Student: The target is 4a-hydroxytetrahydrobiopterin dehydratase from Deinococcaceae: MTLTHQEIQDQLPSGWTGSVSGISRDFTFESYEAGVAFAVHLALMAQRANHHPDTLTIGWKTVRVTYTTHSEGGVTGRDIAAARKVNTVIP

The starting minibinder is: MPGLRQLPISADLEIGDRTLFVRIFQDGERTVVALGRRAAPVYVDSVEYDFHDETVALDRDGRRLVIPVKDIPR

A model of the two together, with the target as the first chain:
């Protein structure tokens, strides 16, 4: 079931922002290679977990990750759990 | 000799029911991507993988090119 705005605000892990439509976090790295390696790591981890981010964006020493559950039309506990998992693999 | 721009990070990304081979590396302060094993590399400001729409978006100089993964040769 989708989360309300308040439920999202209460459950968002550190560094994440968002609303009922989606949650996201921007990461910045000291080197370009670290950012690209991080993004690839997230993509491969998501494949094993069978819950992909909505988008992954790689820019200059930056990565932006977004989550939402399109089948539910909003943010769910799966998105929150995924965001928490991402926080555990920050280099 | 600076070799870092010639050492890409390569991966097979599963997007939808397709596996997309990508090569991503740095050339100066620019991102260079090649989508698929035979594609020529291109300079971009960013690359976005959209797992729901099953597209890759390349942004360069304020212009956005959106490519369906199904249209990218393996």
């Amino acid at each position: 079931m989708t989360l309300t705005h308040q439920e999202i605000q209460d459950q968002l892990p550190s560094g994440w922002t968002g609303s009922v439509s989606g949650i996201s976090r921007d990461f910045t790295f000291e080197s370009y290679e670290a950012g690209v390696a991080f993004a690839v790591h997230l993509a491969l981890m998501a494949q094993r977990a069978n819950h992909h981010p909505d988008t992954l964006t790689i820019g200059w020493k930056t990565v932006r990750v977004t989550y939402t559950t399109h089948s539910e039309g909003g943010v769910t506990g799966r998105d929150i759990a995924a965001a928490r998992k991402v926080n555990t693999v920050i280099p | 000799m600076p070799g870092l721009r010639q050492l890409p990070i390569s991966a097979d990304l599963e997007i939808g029911d397709r596996t997309l081979f990508v090569r991503i590396f740095q050339d100066g302060e620019r991102t260079v991507v090649a989508l698929g094993r035979r594609a020529a590399p291109v300079y971009v400001d960013s690359v976005e993988y959209d797992f729901h729409d099953e597209t890759v978006a390349l942004d360069r100089d304020g212009r956005r090119l959106v490519i369906p993964v199904k249209d990218i040769p393996r």

Every structure and outcome here comes from computation rather than measurement.

What happens with tyrosine in place of binder Ser46, which only grazes target Thr57, Ile58 and Gly59?

Tutor: The replacement is predicted to be neutral, so the start remains the current lead. The variant cannot be placed reliably, leaving tyrosine's contacts unknown.

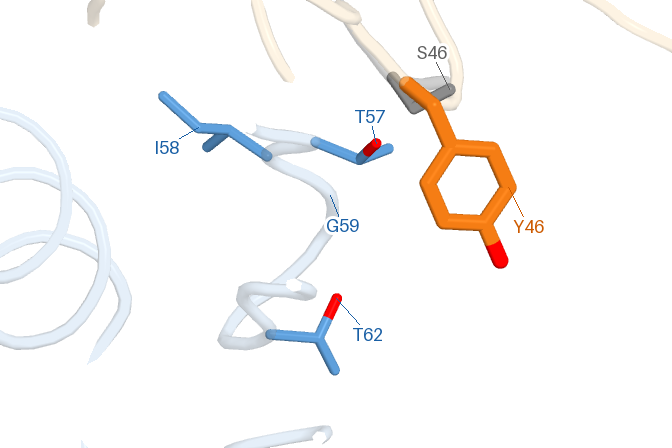
Tyrosine (orange) in place of Ser46 (gray), with target Thr57, Ile58 and Gly59 (blue). These views use one predicted model apiece and draw its polar contacts as dashes; the text follows the consensus of the predictions, so the two can differ.

Student: And serine in place of Phe51? That loop residue rests against target His52, Pro53 and Leu56, and pairs backbones with Asp54.

Tutor: This variant is predicted to bind more weakly. Its pose is uncertain, but small, polar serine probably cannot cover the same surface.

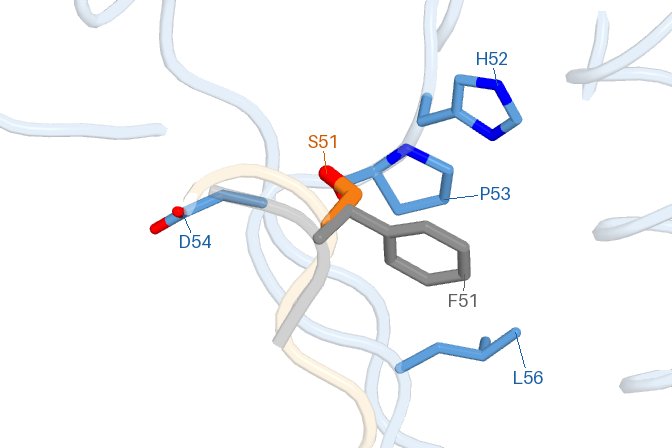
Serine in place of Phe51, with target His52, Pro53, Asp54 and Leu56.

Student: What about leucine in place of Ile9 and arginine in place of Gly28? Both sit in loops, the isoleucine touching target Val36, Ala37 and Val40, the glycine brushing Trp60.

Tutor: The pair comes out level in the prediction and is not kept. Leucine retains both valines but misses Ala37, while arginine hardly reaches Trp60.

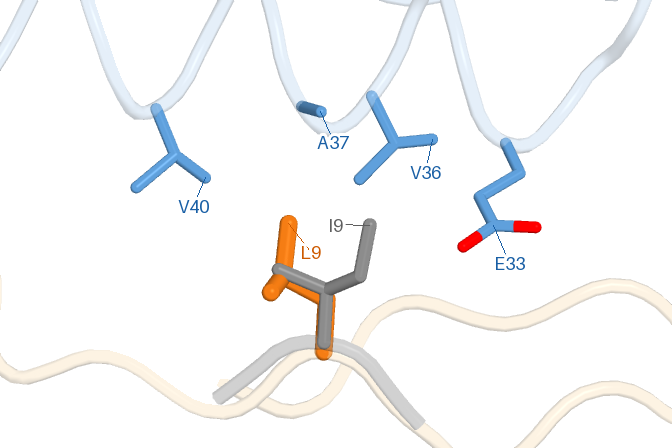
Leucine in place of Ile9, with target Val36, Ala37 and Val40.

Student: Binder Leu13, on the first strand, skims target Ala43 and Gln47. How does asparagine fare in its place?

Tutor: It is expected to reduce affinity. No dependable pose emerges, and leucine's faint contacts don't explain the result.

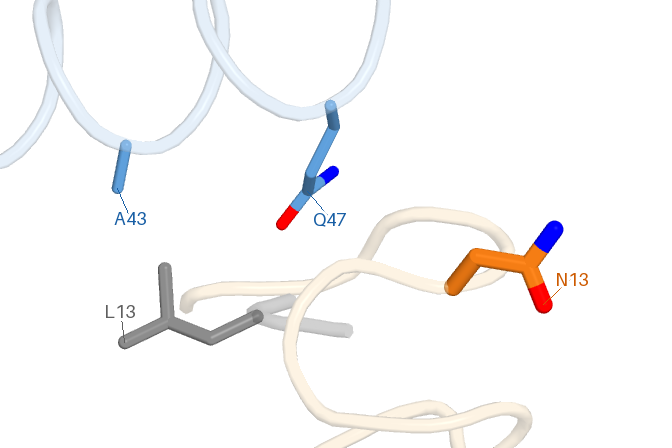
Asparagine in place of Leu13, overlaid on the earlier pose, with target Ala43 and Gln47.

Student: This round puts valine in place of Glu29, a loop residue against target Trp60, and phenylalanine in place of Tyr49, which pairs backbones with target Leu56. What follows?

Tutor: The variant is predicted to bind far more tightly and becomes the current lead. Both contacts persist. Shedding a charge and a hydroxyl may suit these nonpolar neighbours, but neither replacement can take the credit alone.

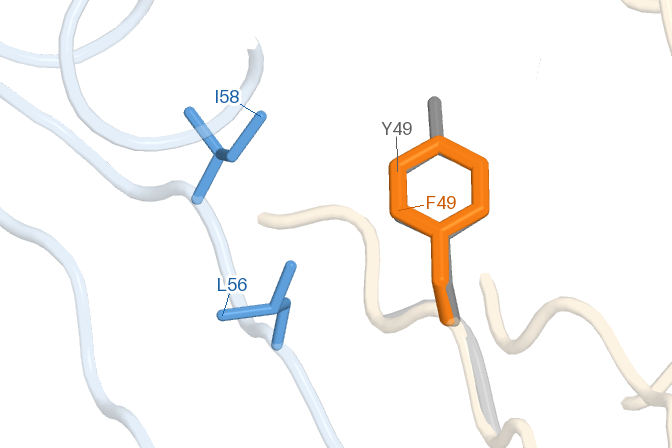
Phenylalanine in place of Tyr49, with target Leu56 and Ile58.

Student: In this lead, Phe51 touches target His52 and Leu56 and bonds to Asp54. What does glutamine do in its place?

Tutor: It comes out far behind in the prediction. The backbone bond and the contact with target His52 survive, but Leu56 is lost, suggesting that hydrophobic packing there matters.

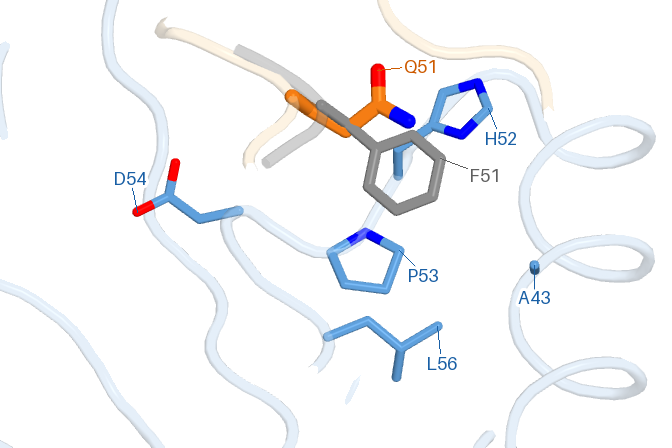
Glutamine in place of Phe51, with target His52, Asp54 and Leu56.

Student: How about isoleucine in place of Glu14, with leucine in place of Phe25? The glutamate lies against target Gln47 and bonds to it through its backbone, while the phenylalanine grazes target Tyr32.

Tutor: Together they are predicted to be deleterious. Isoleucine keeps both Gln47 interactions, and leucine's backbone gains a hydrogen bond to Tyr32, so the contacts offer no explanation.

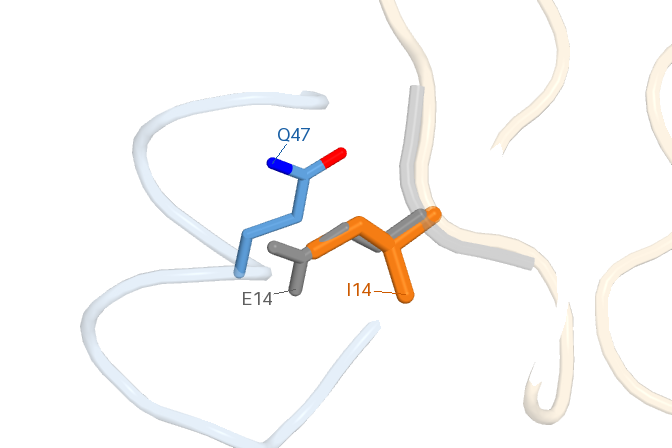
Isoleucine in place of Glu14, with target Gln47.

Student: And arginine in place of Gln26, which leans from the second strand onto target Tyr32 and Trp60?

Tutor: That is expected to enhance affinity greatly, and it joins the current lead. Arginine touches the same rings, and the backbone of binder Phe25 gains a hydrogen bond to Tyr32. Arginine's flat, positive group plausibly suits aromatic surfaces better than an amide does.

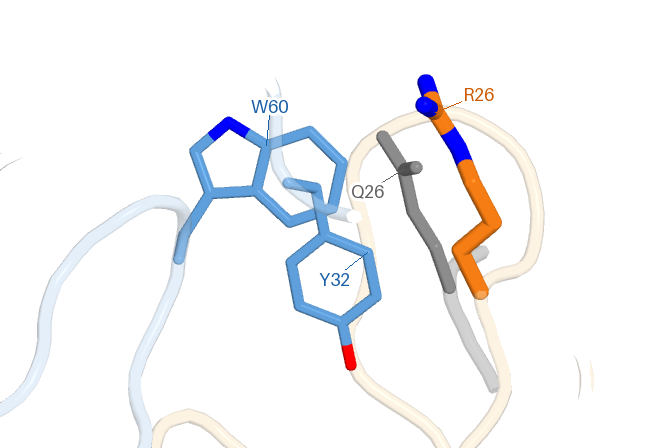
Arginine in place of Gln26, with target Tyr32 and Trp60.

Student: What of methionine in place of Leu7, a loop residue against target Tyr32 and Glu33?

Tutor: The design is predicted to bind more weakly. Methionine makes no lasting target contact, though that alone may not be the cause.

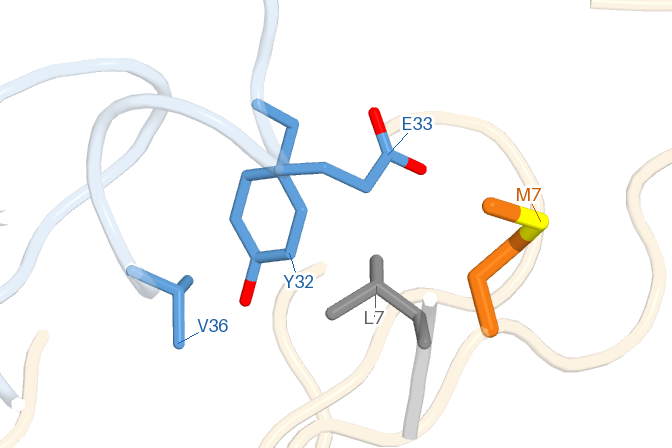
Methionine in place of Leu7, with target Tyr32, Glu33 and Val36.

Student: Next come leucine in place of Arg5 and aspartate in place of Val29. These loop positions touch target Ala37 and Trp60, respectively.

Tutor: Predicted affinity hardly moves, and the lead stands. Leucine finds no stable contact, while aspartate still meets Trp60. Position 29 apparently tolerates a negative charge, unless the replacements offset each other.

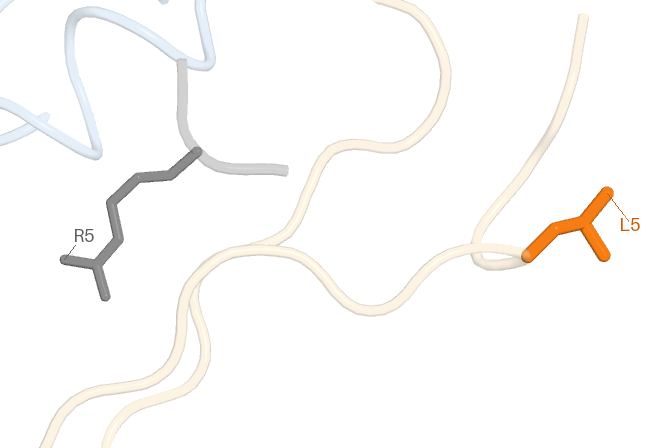
Leucine in place of Arg5, with the old binder overlaid on the new pose.

Student: What about asparagine in place of both Phe51 and the binder's His52? The former contacts target His52, Asp54 and Leu56, the latter target His70.

Tutor: The pair is predicted to be strongly deleterious. Binder Asn52 still touches His70. Asn51 adds a hydrogen bond to the backbone of target Pro53 but, like glutamine, loses Leu56. That loss is a plausible cause, although either replacement could contribute.

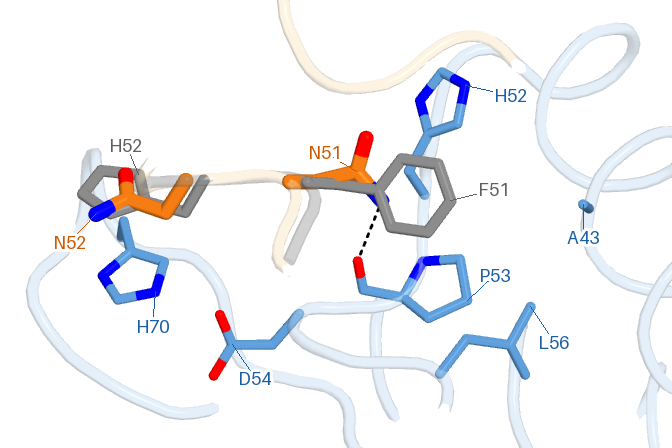
Asparagines in place of binder Phe51 and His52, with target His52, Pro53, Leu56 and His70.

Student: Binder Ile24, on the second strand, touches target Val36. What happens with phenylalanine in its place?

Tutor: It comes out ahead in the prediction and is carried forward. The ring reaches both Val36 on a target helix and Ile58 on a target strand, probably filling the space between them. Binder Ala11 also picks up target Val40, while binder Thr31 loses its hydrogen bond to Tyr32.

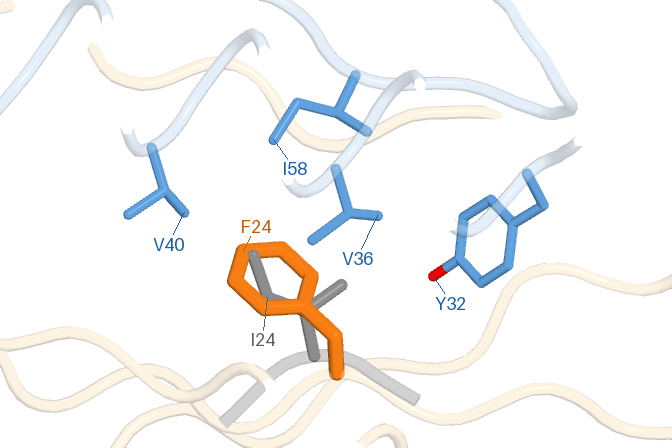
Phenylalanine in place of Ile24, with target Tyr32, Val36, Val40 and Ile58.

Student: And glycine in place of Leu7, which now meets target Tyr32, Glu33 and Val36?

Tutor: Affinity is expected to stay about the same, so leucine remains. Glycine has no persistent contact, binder Ile9 trades target Ala37 for Glu33, and binder Glu14 loses its bond to Gln47. Leu7's packing seems dispensable here, leaving the methionine result unexplained.

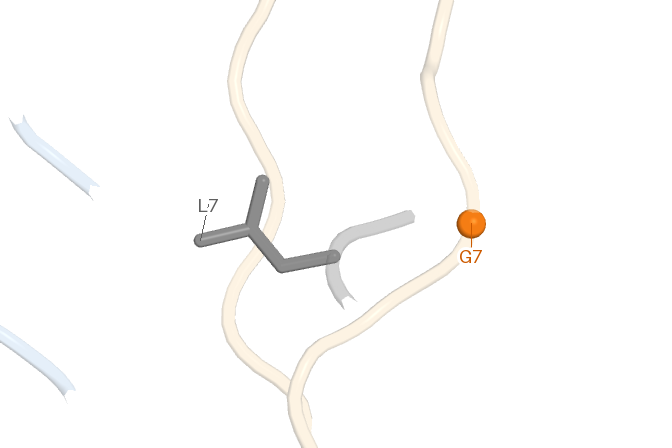
Glycine in place of Leu7, with the old binder overlaid on the new pose.

Student: What about valine in place of that same Leu7, plus leucine in place of Phe49, the backbone partner of target Leu56?

Tutor: The combination is predicted to be neutral and is not adopted. Valine has no firm contact, while leucine preserves the pairing. Binder Ile9 again swaps Ala37 for Glu33. Binder Leu13 and Val47 gain packing against target Ala43 and Ile58, and binder Glu48 loses its hydrogen bond to Thr57. These shifts may cancel.

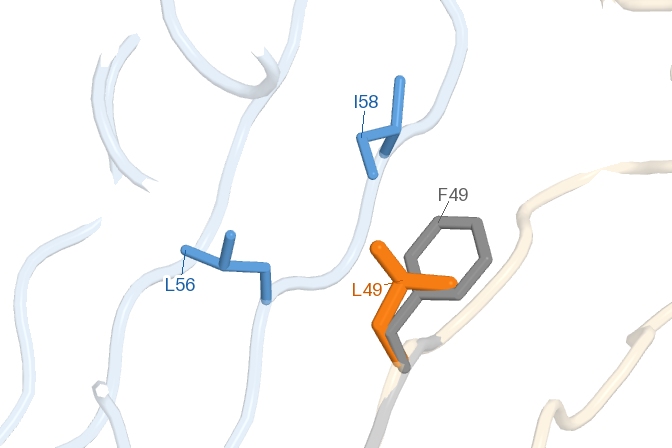
Leucine in place of Phe49, with target Leu56 and Ile58.

Student: This round has tyrosine in place of Phe25, whose backbone bonds to target Tyr32, and leucine in place of Phe51, beside target His52, Asp54 and Leu56.

Tutor: Those are expected to reduce affinity. Both backbone bonds hold, but leucine misses Leu56. Being hydrophobic may not suffice at position 51, though tyrosine's share is unknown.

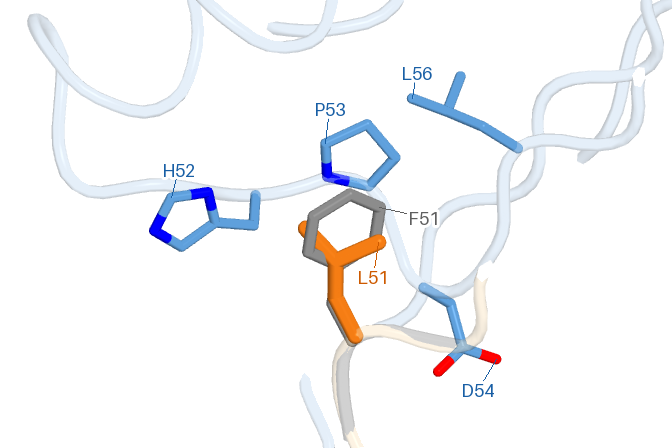
Leucine in place of Phe51, with target His52, Pro53, Asp54 and Leu56.

Student: And leucine in place of Phe49 alone, where the fourth strand pairs with target Leu56?

Tutor: It ties with the current lead in the prediction, so phenylalanine stays. The pairing holds, and the shifts at binder Leu13, Val47 and Glu48 recur. This position apparently needs no ring.

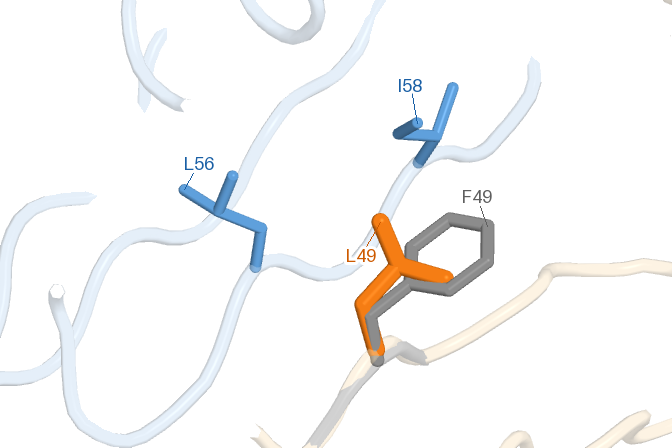
Leucine in place of Phe49, with target Leu56 and Ile58.

Student: How does leucine fare in place of both Ile9 and Ser46? The isoleucine covers target Val36, Ala37 and Val40, and the serine skims target Thr57 through Gly59.

Tutor: This variant comes out behind in the prediction. Leu9 loses Val40, while Leu46 settles against Thr57. Binder Thr31 gains bonds to the target backbone at Gly59 and Trp60, and binder Val47 meets Ile58, but binder Arg26 and Val29 both leave Trp60. The lost packing may outweigh the gains.

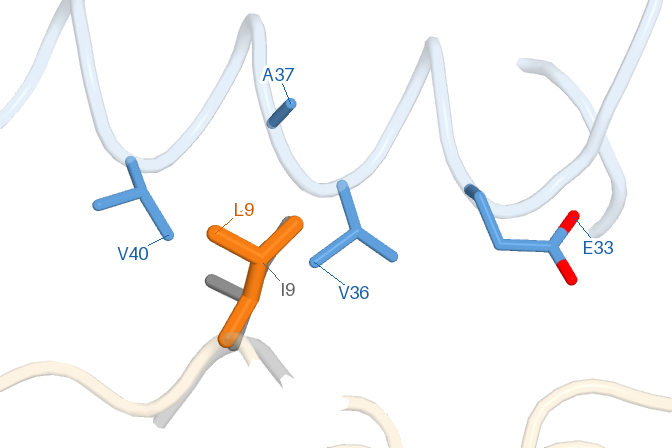
Leucine in place of Ile9, with target Val36, Ala37 and Val40.

Student: Which design ranks highest overall?

Tutor: The one carrying Phe24, Arg26, Val29 and Phe49, which has a confidently modelled interface and is predicted to bind far more tightly than the start: MPGLRQLPISADLEIGDRTLFVRFFRDGVRTVVALGRRAAPVYVDSVEFDFHDETVALDRDGRRLVIPVKDIPR

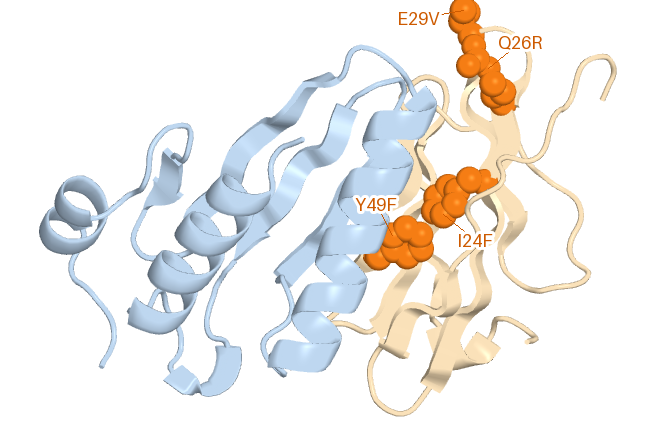
The whole complex, with the target pale blue, the binder pale orange and side chains differing from the start as orange spheres.

Student: So what does this target want from a binder?

Tutor: The predictions favor backbone pairing from binder positions 47, 49 and 51 to target Ile58, Leu56 and Asp54, alongside nonpolar cover of the target helix from Ile9 and Ala11. They favor phenylalanine at 51 to reach Leu56, phenylalanine at 24 to span Val36 and Ile58, and arginine at 26 against Tyr32 and Trp60. In the top design, that arginine also forms a salt bridge with target Glu33.

Binder position 49 accepts phenylalanine or leucine, and 29 appears tolerant, although their joint gain is never separated. Above all, the predictions argue against smaller or polar residues at 51, and they also disfavor asparagine at 13 and methionine at 7.